# Side-chain replacements in a nanobody designed against a recombinase

The target was a recombinase family protein from Rhodanobacteraceae.

Target sequence: MNLVGYVRVSTEEQAREGVSLGQQTERLKAYCALHGHVLVDGYSDEGVSASMPVAKRPGGRLMLEALKGKDVQGVVVVRLDRLFRDALDGLTFFRHADRTGATVHSISELIDSSTPAGKLSLTIQLAAAQYERDLAVQRATECSVSMRESGRVYGTVPYGCIAVGEGDARRLMRQPFTWGWRRTIVEDLAAGVSLRTLRAELLERGIPSPTGRRVWSLNTLRELRTHHASLASLPMADVDHVATISTAATEAGVSAHV

Starting nanobody, numbered sequentially along the chain: QVQLVESGGGVVQPGRSLRLSCAASGSISSIQTIGWYRQAPGKQRELVASIITVNGDTNYADSVKGRFTISRDNSKNTMYLQMNSLKPEDTAVYYCYAGPGWNLVRSRPSGNNYWGQGTQVTVSS

All structures and binding changes were predicted by computer, not measured at the bench.

Trial 1. The binder variant with Pro109 to Leu, in CDR3, was set against the starting design, the initial baseline, and its predicted binding was indistinguishable. Neither side chain touched the target steadily. Elsewhere, binder Asn55 and Asn103 gained hydrogen bonds while Leu104 lost its packing against target Leu39, changes that may have offset each other. The replacement was not kept.

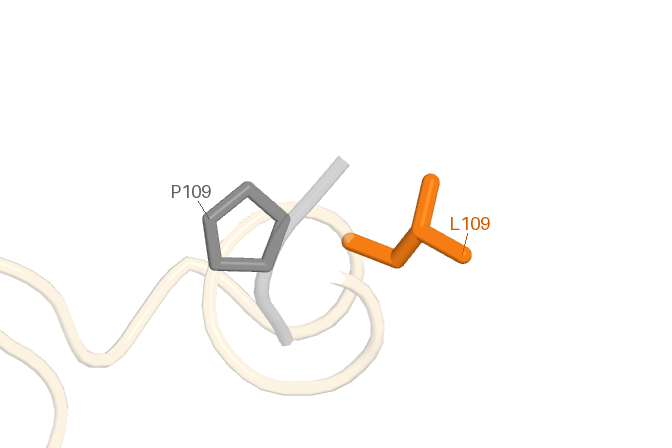
Pro109 to Leu, with the old side chain gray and the new one orange; target residues, blue in close-ups, are too distant to appear here. These views use one predicted model apiece and draw its polar contacts as dashes; the description keeps to bonds found in a majority of the models.

Trial 2. Once Val54 to Ile was made in CDR2, with Ser107 to Gly and Pro109 to Leu in CDR3, the binder was predicted to grip far more loosely than the baseline. Val54 had rested against target Leu21, while the other positions had no lasting contact. The variant could not be placed reliably on the target, leaving no new contacts to interpret, and was dropped.

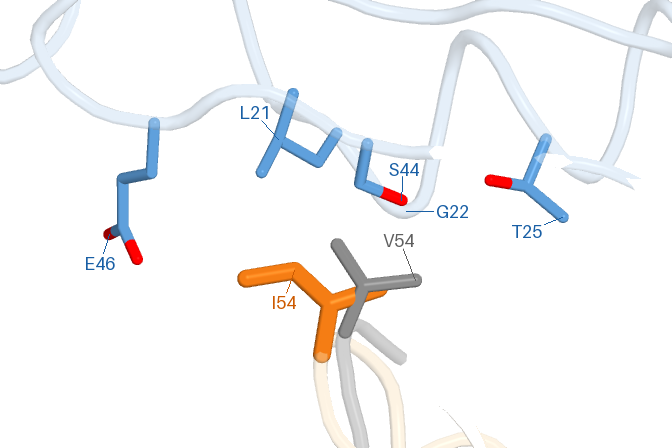
Val54 to Ile, overlaid on the earlier pose near target Leu21, Thr25 and Glu46.

Trial 3. When Ser107 to Gly and Pro109 to Leu were assessed together, modelled binding was far weaker than the baseline's. Again no dependable pose emerged, so Ile54 was not needed for such a loss. Since Leu109 alone had been tolerated, suspicion fell on glycine, which may have made this loop too flexible, especially without the proline. The baseline stood.

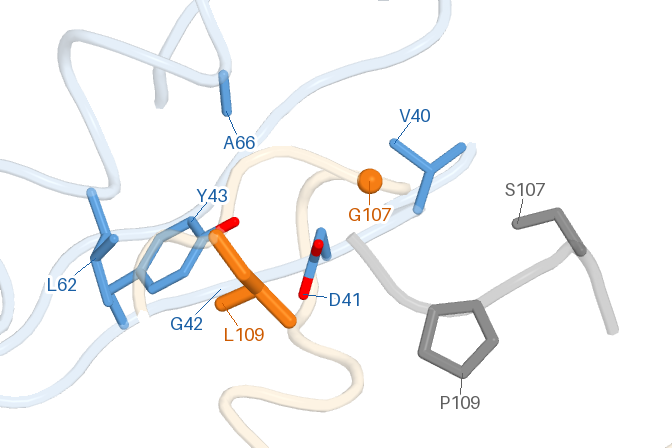
Ser107 to Gly and Pro109 to Leu, overlaid on the earlier pose near target Asp41, Tyr43 and Leu62.

Trial 4. Asp57 to His, in CDR2, probably improved binding, according to the prediction. The aspartate had formed a salt bridge with target Lys29 but also sat close to the negative charge of target Glu26. Histidine made no steady contact in this model, which suggested that relieving the repulsion was worth more than keeping the salt bridge. This variant became the baseline.

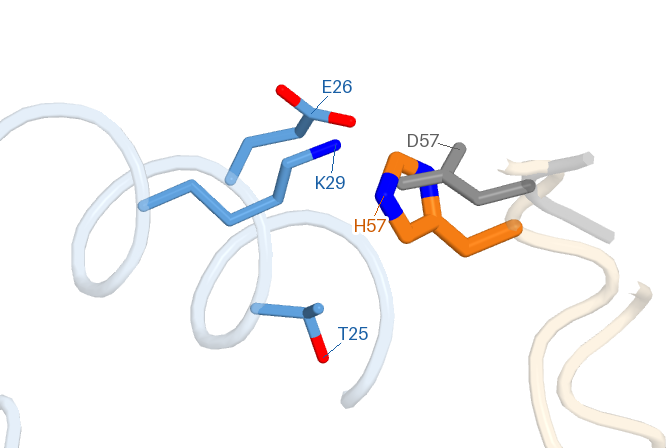
Asp57 to His beside target Thr25, Glu26 and Lys29.

Trial 5. With Arg108 to Tyr in CDR3, the binder's predicted hold loosened greatly. The arginine had no regular partner on the target, and the variant's position was uncertain, so contacts did not explain the loss. Arg108 stayed.

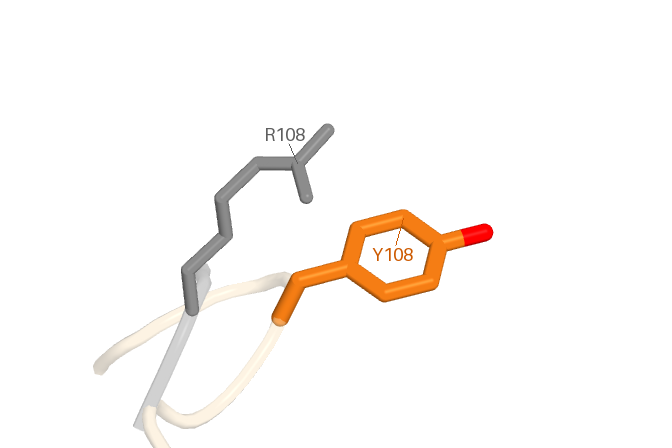
Arg108 to Tyr, overlaid on the earlier pose, with no target residue close enough to draw.

Trial 6. In predicted binding, the variant combining Arg108 to Tyr with Pro109 to Leu was impaired. In this baseline Pro109 had brushed target Asp41 and Tyr43, whereas neither new side chain engaged the target. The binder shifted: its Asn59 lost a hydrogen bond to target Lys29, and its Val105 lost backbone pairing and packing with target Val40. New contacts from binder Asn55 and Asn103 apparently did not compensate, and both replacements were discarded.

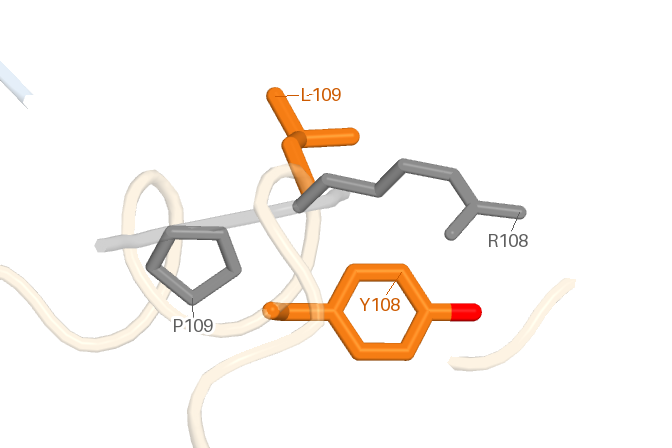
Arg108 to Tyr and Pro109 to Leu, with the old binder overlaid on the new pose and no target residue nearby.

Trial 7. Set against the baseline, the CDR3 variant carrying Arg108 to Tyr, Pro109 to Leu and Asn112 to Tyr showed far inferior computed binding. Of the original residues, only Pro109 had even grazed the target. Without a trustworthy pose the cause remained unclear, and nothing was carried forward.

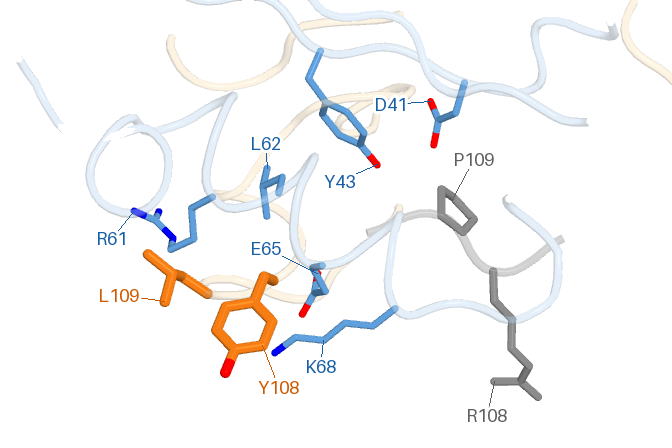
Arg108 to Tyr and Pro109 to Leu, overlaid on the earlier pose near target Asp41, Tyr43 and Glu65.

Trial 8. Once Pro109 to Leu was made alone on the His57 baseline, the binder was expected to grip more loosely. The light touch on target Asp41 and Tyr43 disappeared, as did binder Asn59's hydrogen bond to target Lys29 and some packing by binder Trp102 and Arg106. The same replacement had been neutral in trial 1, so its effect seemed to depend on the rest of the design. The baseline was retained.

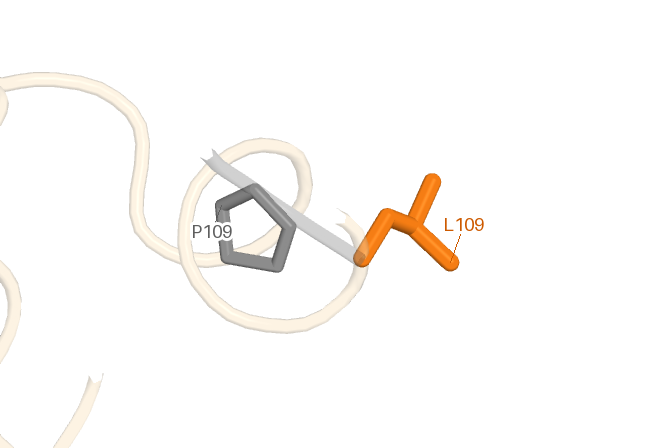
Pro109 to Leu, with the old binder overlaid on the new pose and no target residue within drawing range.

Trial 9. Assessed together, Asn55 to Gln in CDR2 and Leu104 to Phe and Pro109 to Leu in CDR3 gave stronger predicted binding than the baseline. Asn55 had only skimmed target Leu21 and Gly22, but the longer glutamine packed against Leu21. Leu104 had made only glancing contact, whereas phenylalanine lay against the target's hydrophobic loop residues Leu39 and Val40 and paired with the Val40 backbone. Binder Arg106 also gained contacts, while Leu109 scarcely reached target Asp41. Better packing at 55 and 104 was a plausible cause, though neither replacement was tested alone. All three entered the baseline.

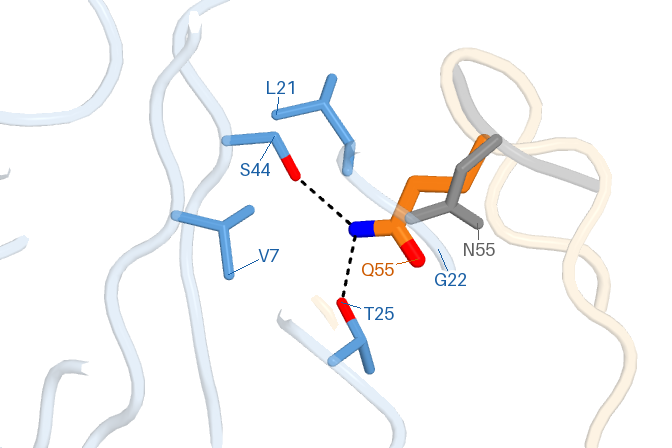
Asn55 to Gln among target Val7, Leu21, Gly22, Thr25 and Ser44.

Trial 10. With Val54 to Ile, Arg108 to Tyr and Asn112 to Tyr, the binder's modelled hold loosened sharply. Val54 had by now settled against target Glu46, and Arg108 had lightly touched target Asp71. The variant had no credible pose, so the loss could not be traced to any one replacement, and it was set aside.

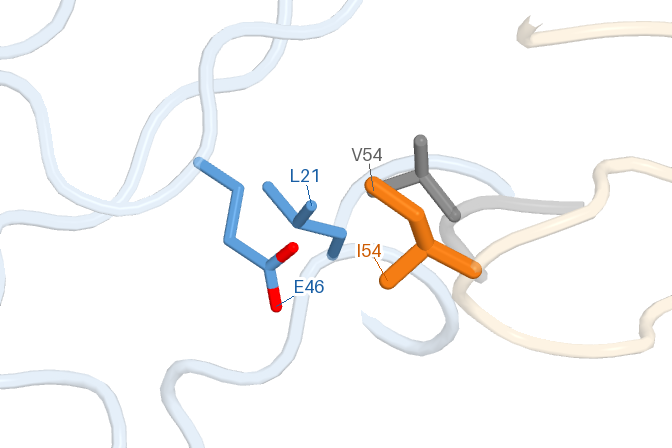
Val54 to Ile, overlaid on the earlier pose near target Leu21 and Glu46.

Trial 11. In terms of predicted binding, the variant with Gly56 to Asn in CDR2 and Arg106 to Pro in CDR3 was improved. The contacts gave little reason why. Arg106 had formed salt bridges with target Asp41 and Asp71 and paired with the backbone of target Val40; proline kept none of this, and position 56 had no steady contact before or after. Binder Trp102 did gain a hydrogen bond to the backbone of target Gly42. Proline may have stiffened CDR3 in a useful shape, but its effect was not separated from that of Asn56. Both joined the baseline.

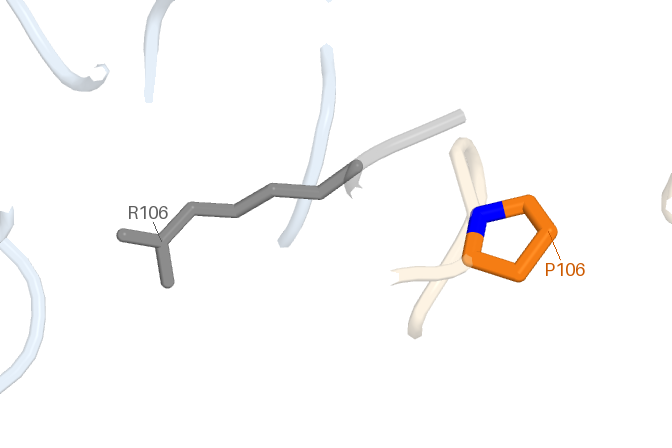
Arg106 to Pro, with the old binder overlaid on the new pose and no target residue near enough to show.

Trial 12. Ile52 to Leu with Asn59 to Thr, both in CDR2, probably impaired binding severely, by the prediction. Position 52 stayed in marginal contact with target Thr25. Asn59 had hydrogen-bonded to target Lys29, which the shorter threonine perhaps could not reach, and binder His57 also came away from target Gly22. A new salt bridge from binder Arg108 to target Asp71 did not rescue the pair, which was rejected.

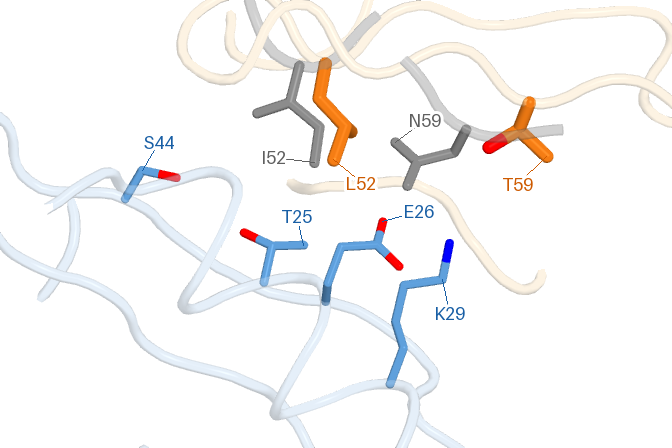
Ile52 to Leu and Asn59 to Thr near target Thr25, Glu26, Lys29 and Ser44.

Trial 13. With Asn103 to His and Phe104 to Trp in CDR3, the predicted hold became much looser. His103 preserved the hydrogen bond from its backbone to target Asp41. Trp104 still packed against target Lys29 and Leu39, as Phe104 had in this baseline, and also reached target Thr25, but it lost the backbone pairing with target Val40. The bulkier ring may have pulled the backbones apart, although His103 could also have contributed. Neither was kept.

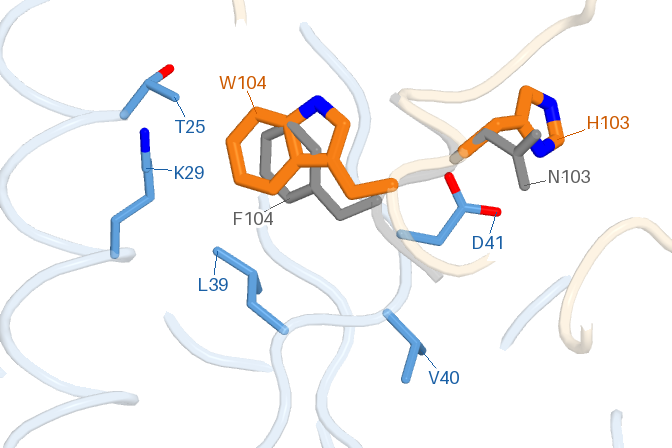
Asn103 to His and Phe104 to Trp beside target Thr25, Lys29, Leu39, Val40 and Asp41.

Trial 14. Once Val54 to Tyr and Phe104 to Trp were made, the binder was predicted to grip far less tightly. Both enlarged side chains that were already packed, Val54 against target Glu46 and Phe104 against target Lys29 and Leu39. Crowding was possible, but the pose was too uncertain to show it. The baseline remained.

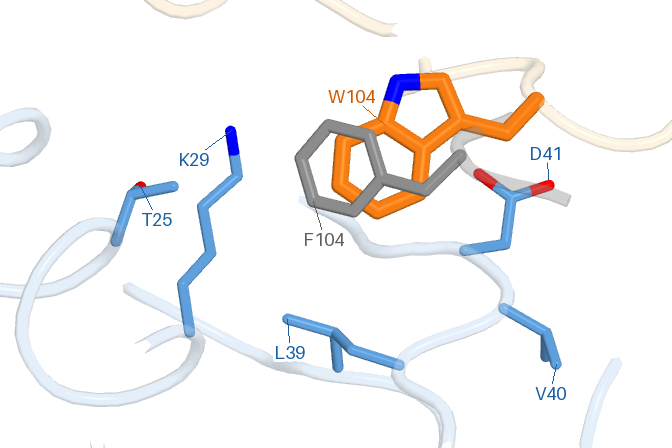
Phe104 to Trp near target Lys29, Leu39 and Val40.

Trial 15. When Gly101 to Leu and Phe104 to Leu were assessed in CDR3, computed binding was much weaker than the baseline's. No reliable arrangement was found. Gly101 had lain lightly along the target strand from Asp41 to Tyr43, perhaps with no room for a side chain. Leucine had served at 104 in earlier designs, which pointed toward position 101, though losing the ring may also have mattered. The variant was dropped.

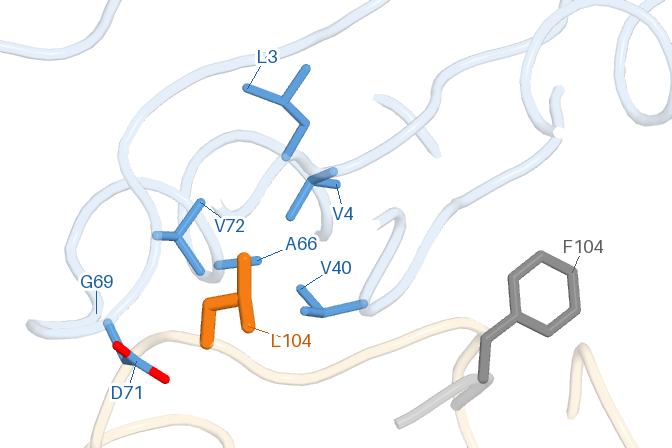
Phe104 to Leu, overlaid on the earlier pose near target Val40, Ala66 and Val72.

Trial 16. Gln55 to Met in CDR2, with Pro100 to Tyr and Gly101 to Ser in CDR3, probably weakened binding greatly, as modelled. Gln55 had hydrogen-bonded to target Thr25 and Ser44, a role methionine is poorly suited to, and Pro100 had packed against target Leu62. The variant could not be positioned with confidence, so the replacements' separate effects were unknown. None was adopted.

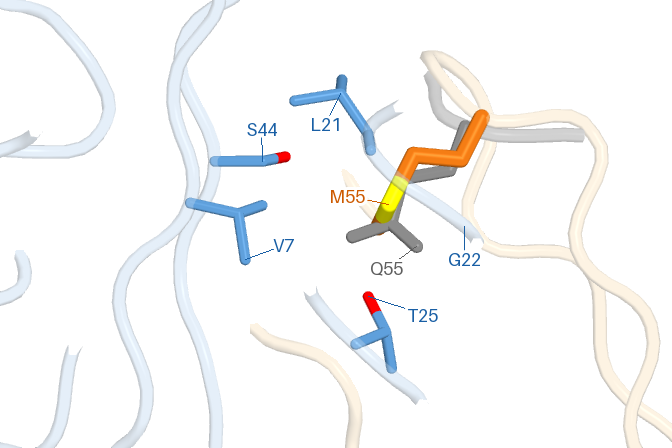
Gln55 to Met near target Leu21, Thr25 and Ser44.

The best design overall came from trial 11 and was predicted to bind far better than the start. It carried Asn55 to Gln, Gly56 to Asn, Asp57 to His, Leu104 to Phe, Arg106 to Pro and Pro109 to Leu.

Final sequence: QVQLVESGGGVVQPGRSLRLSCAASGSISSIQTIGWYRQAPGKQRELVASIITVQNHTNYADSVKGRFTISRDNSKNTMYLQMNSLKPEDTAVYYCYAGPGWNFVPSRLSGNNYWGQGTQVTVSS

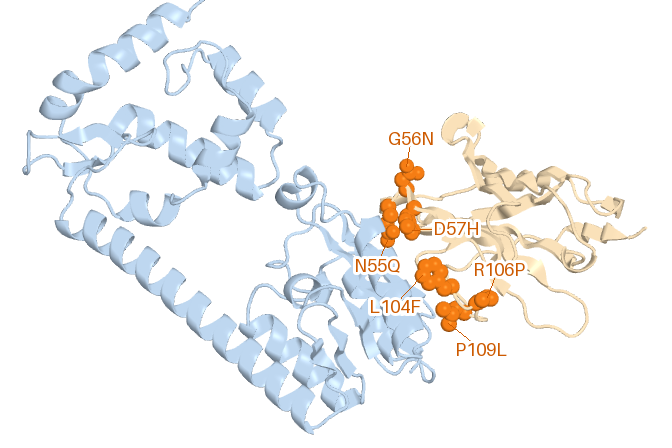
The whole final complex, with the target pale blue, the binder pale orange and side chains that differ from the start as orange spheres.

The predictions favored a binder whose CDR3 residues 102 to 105 used their backbone to hydrogen-bond along target Val40 to Gly42. Binder Trp102, never replaced, supplied a large aromatic ring between the target's strands and its helix residues Thr25 and Leu28. Around it, the favored design had Pro100 against target Leu62, glycine at 101, phenylalanine at 104 against target Lys29 and Leu39, and hydrophobic Val105 against target Val40. In CDR1, Gln32 bonded to the backbone of target Ser44.

In CDR2, the predictions favored a compact valine at 54 and polar side chains without negative charge facing the target helix: Gln55 reaching target Leu21 and Thr25, His57 ultimately hydrogen-bonding to target Glu26, and Asn59 bonding to target Lys29. They argued against aspartate at binder position 57 and tyrosine at 108. Less certainly, because these came only in combinations, they also disfavored larger residues at 54, 100 and 101, threonine at 59, tryptophan at 104 and glycine at 107.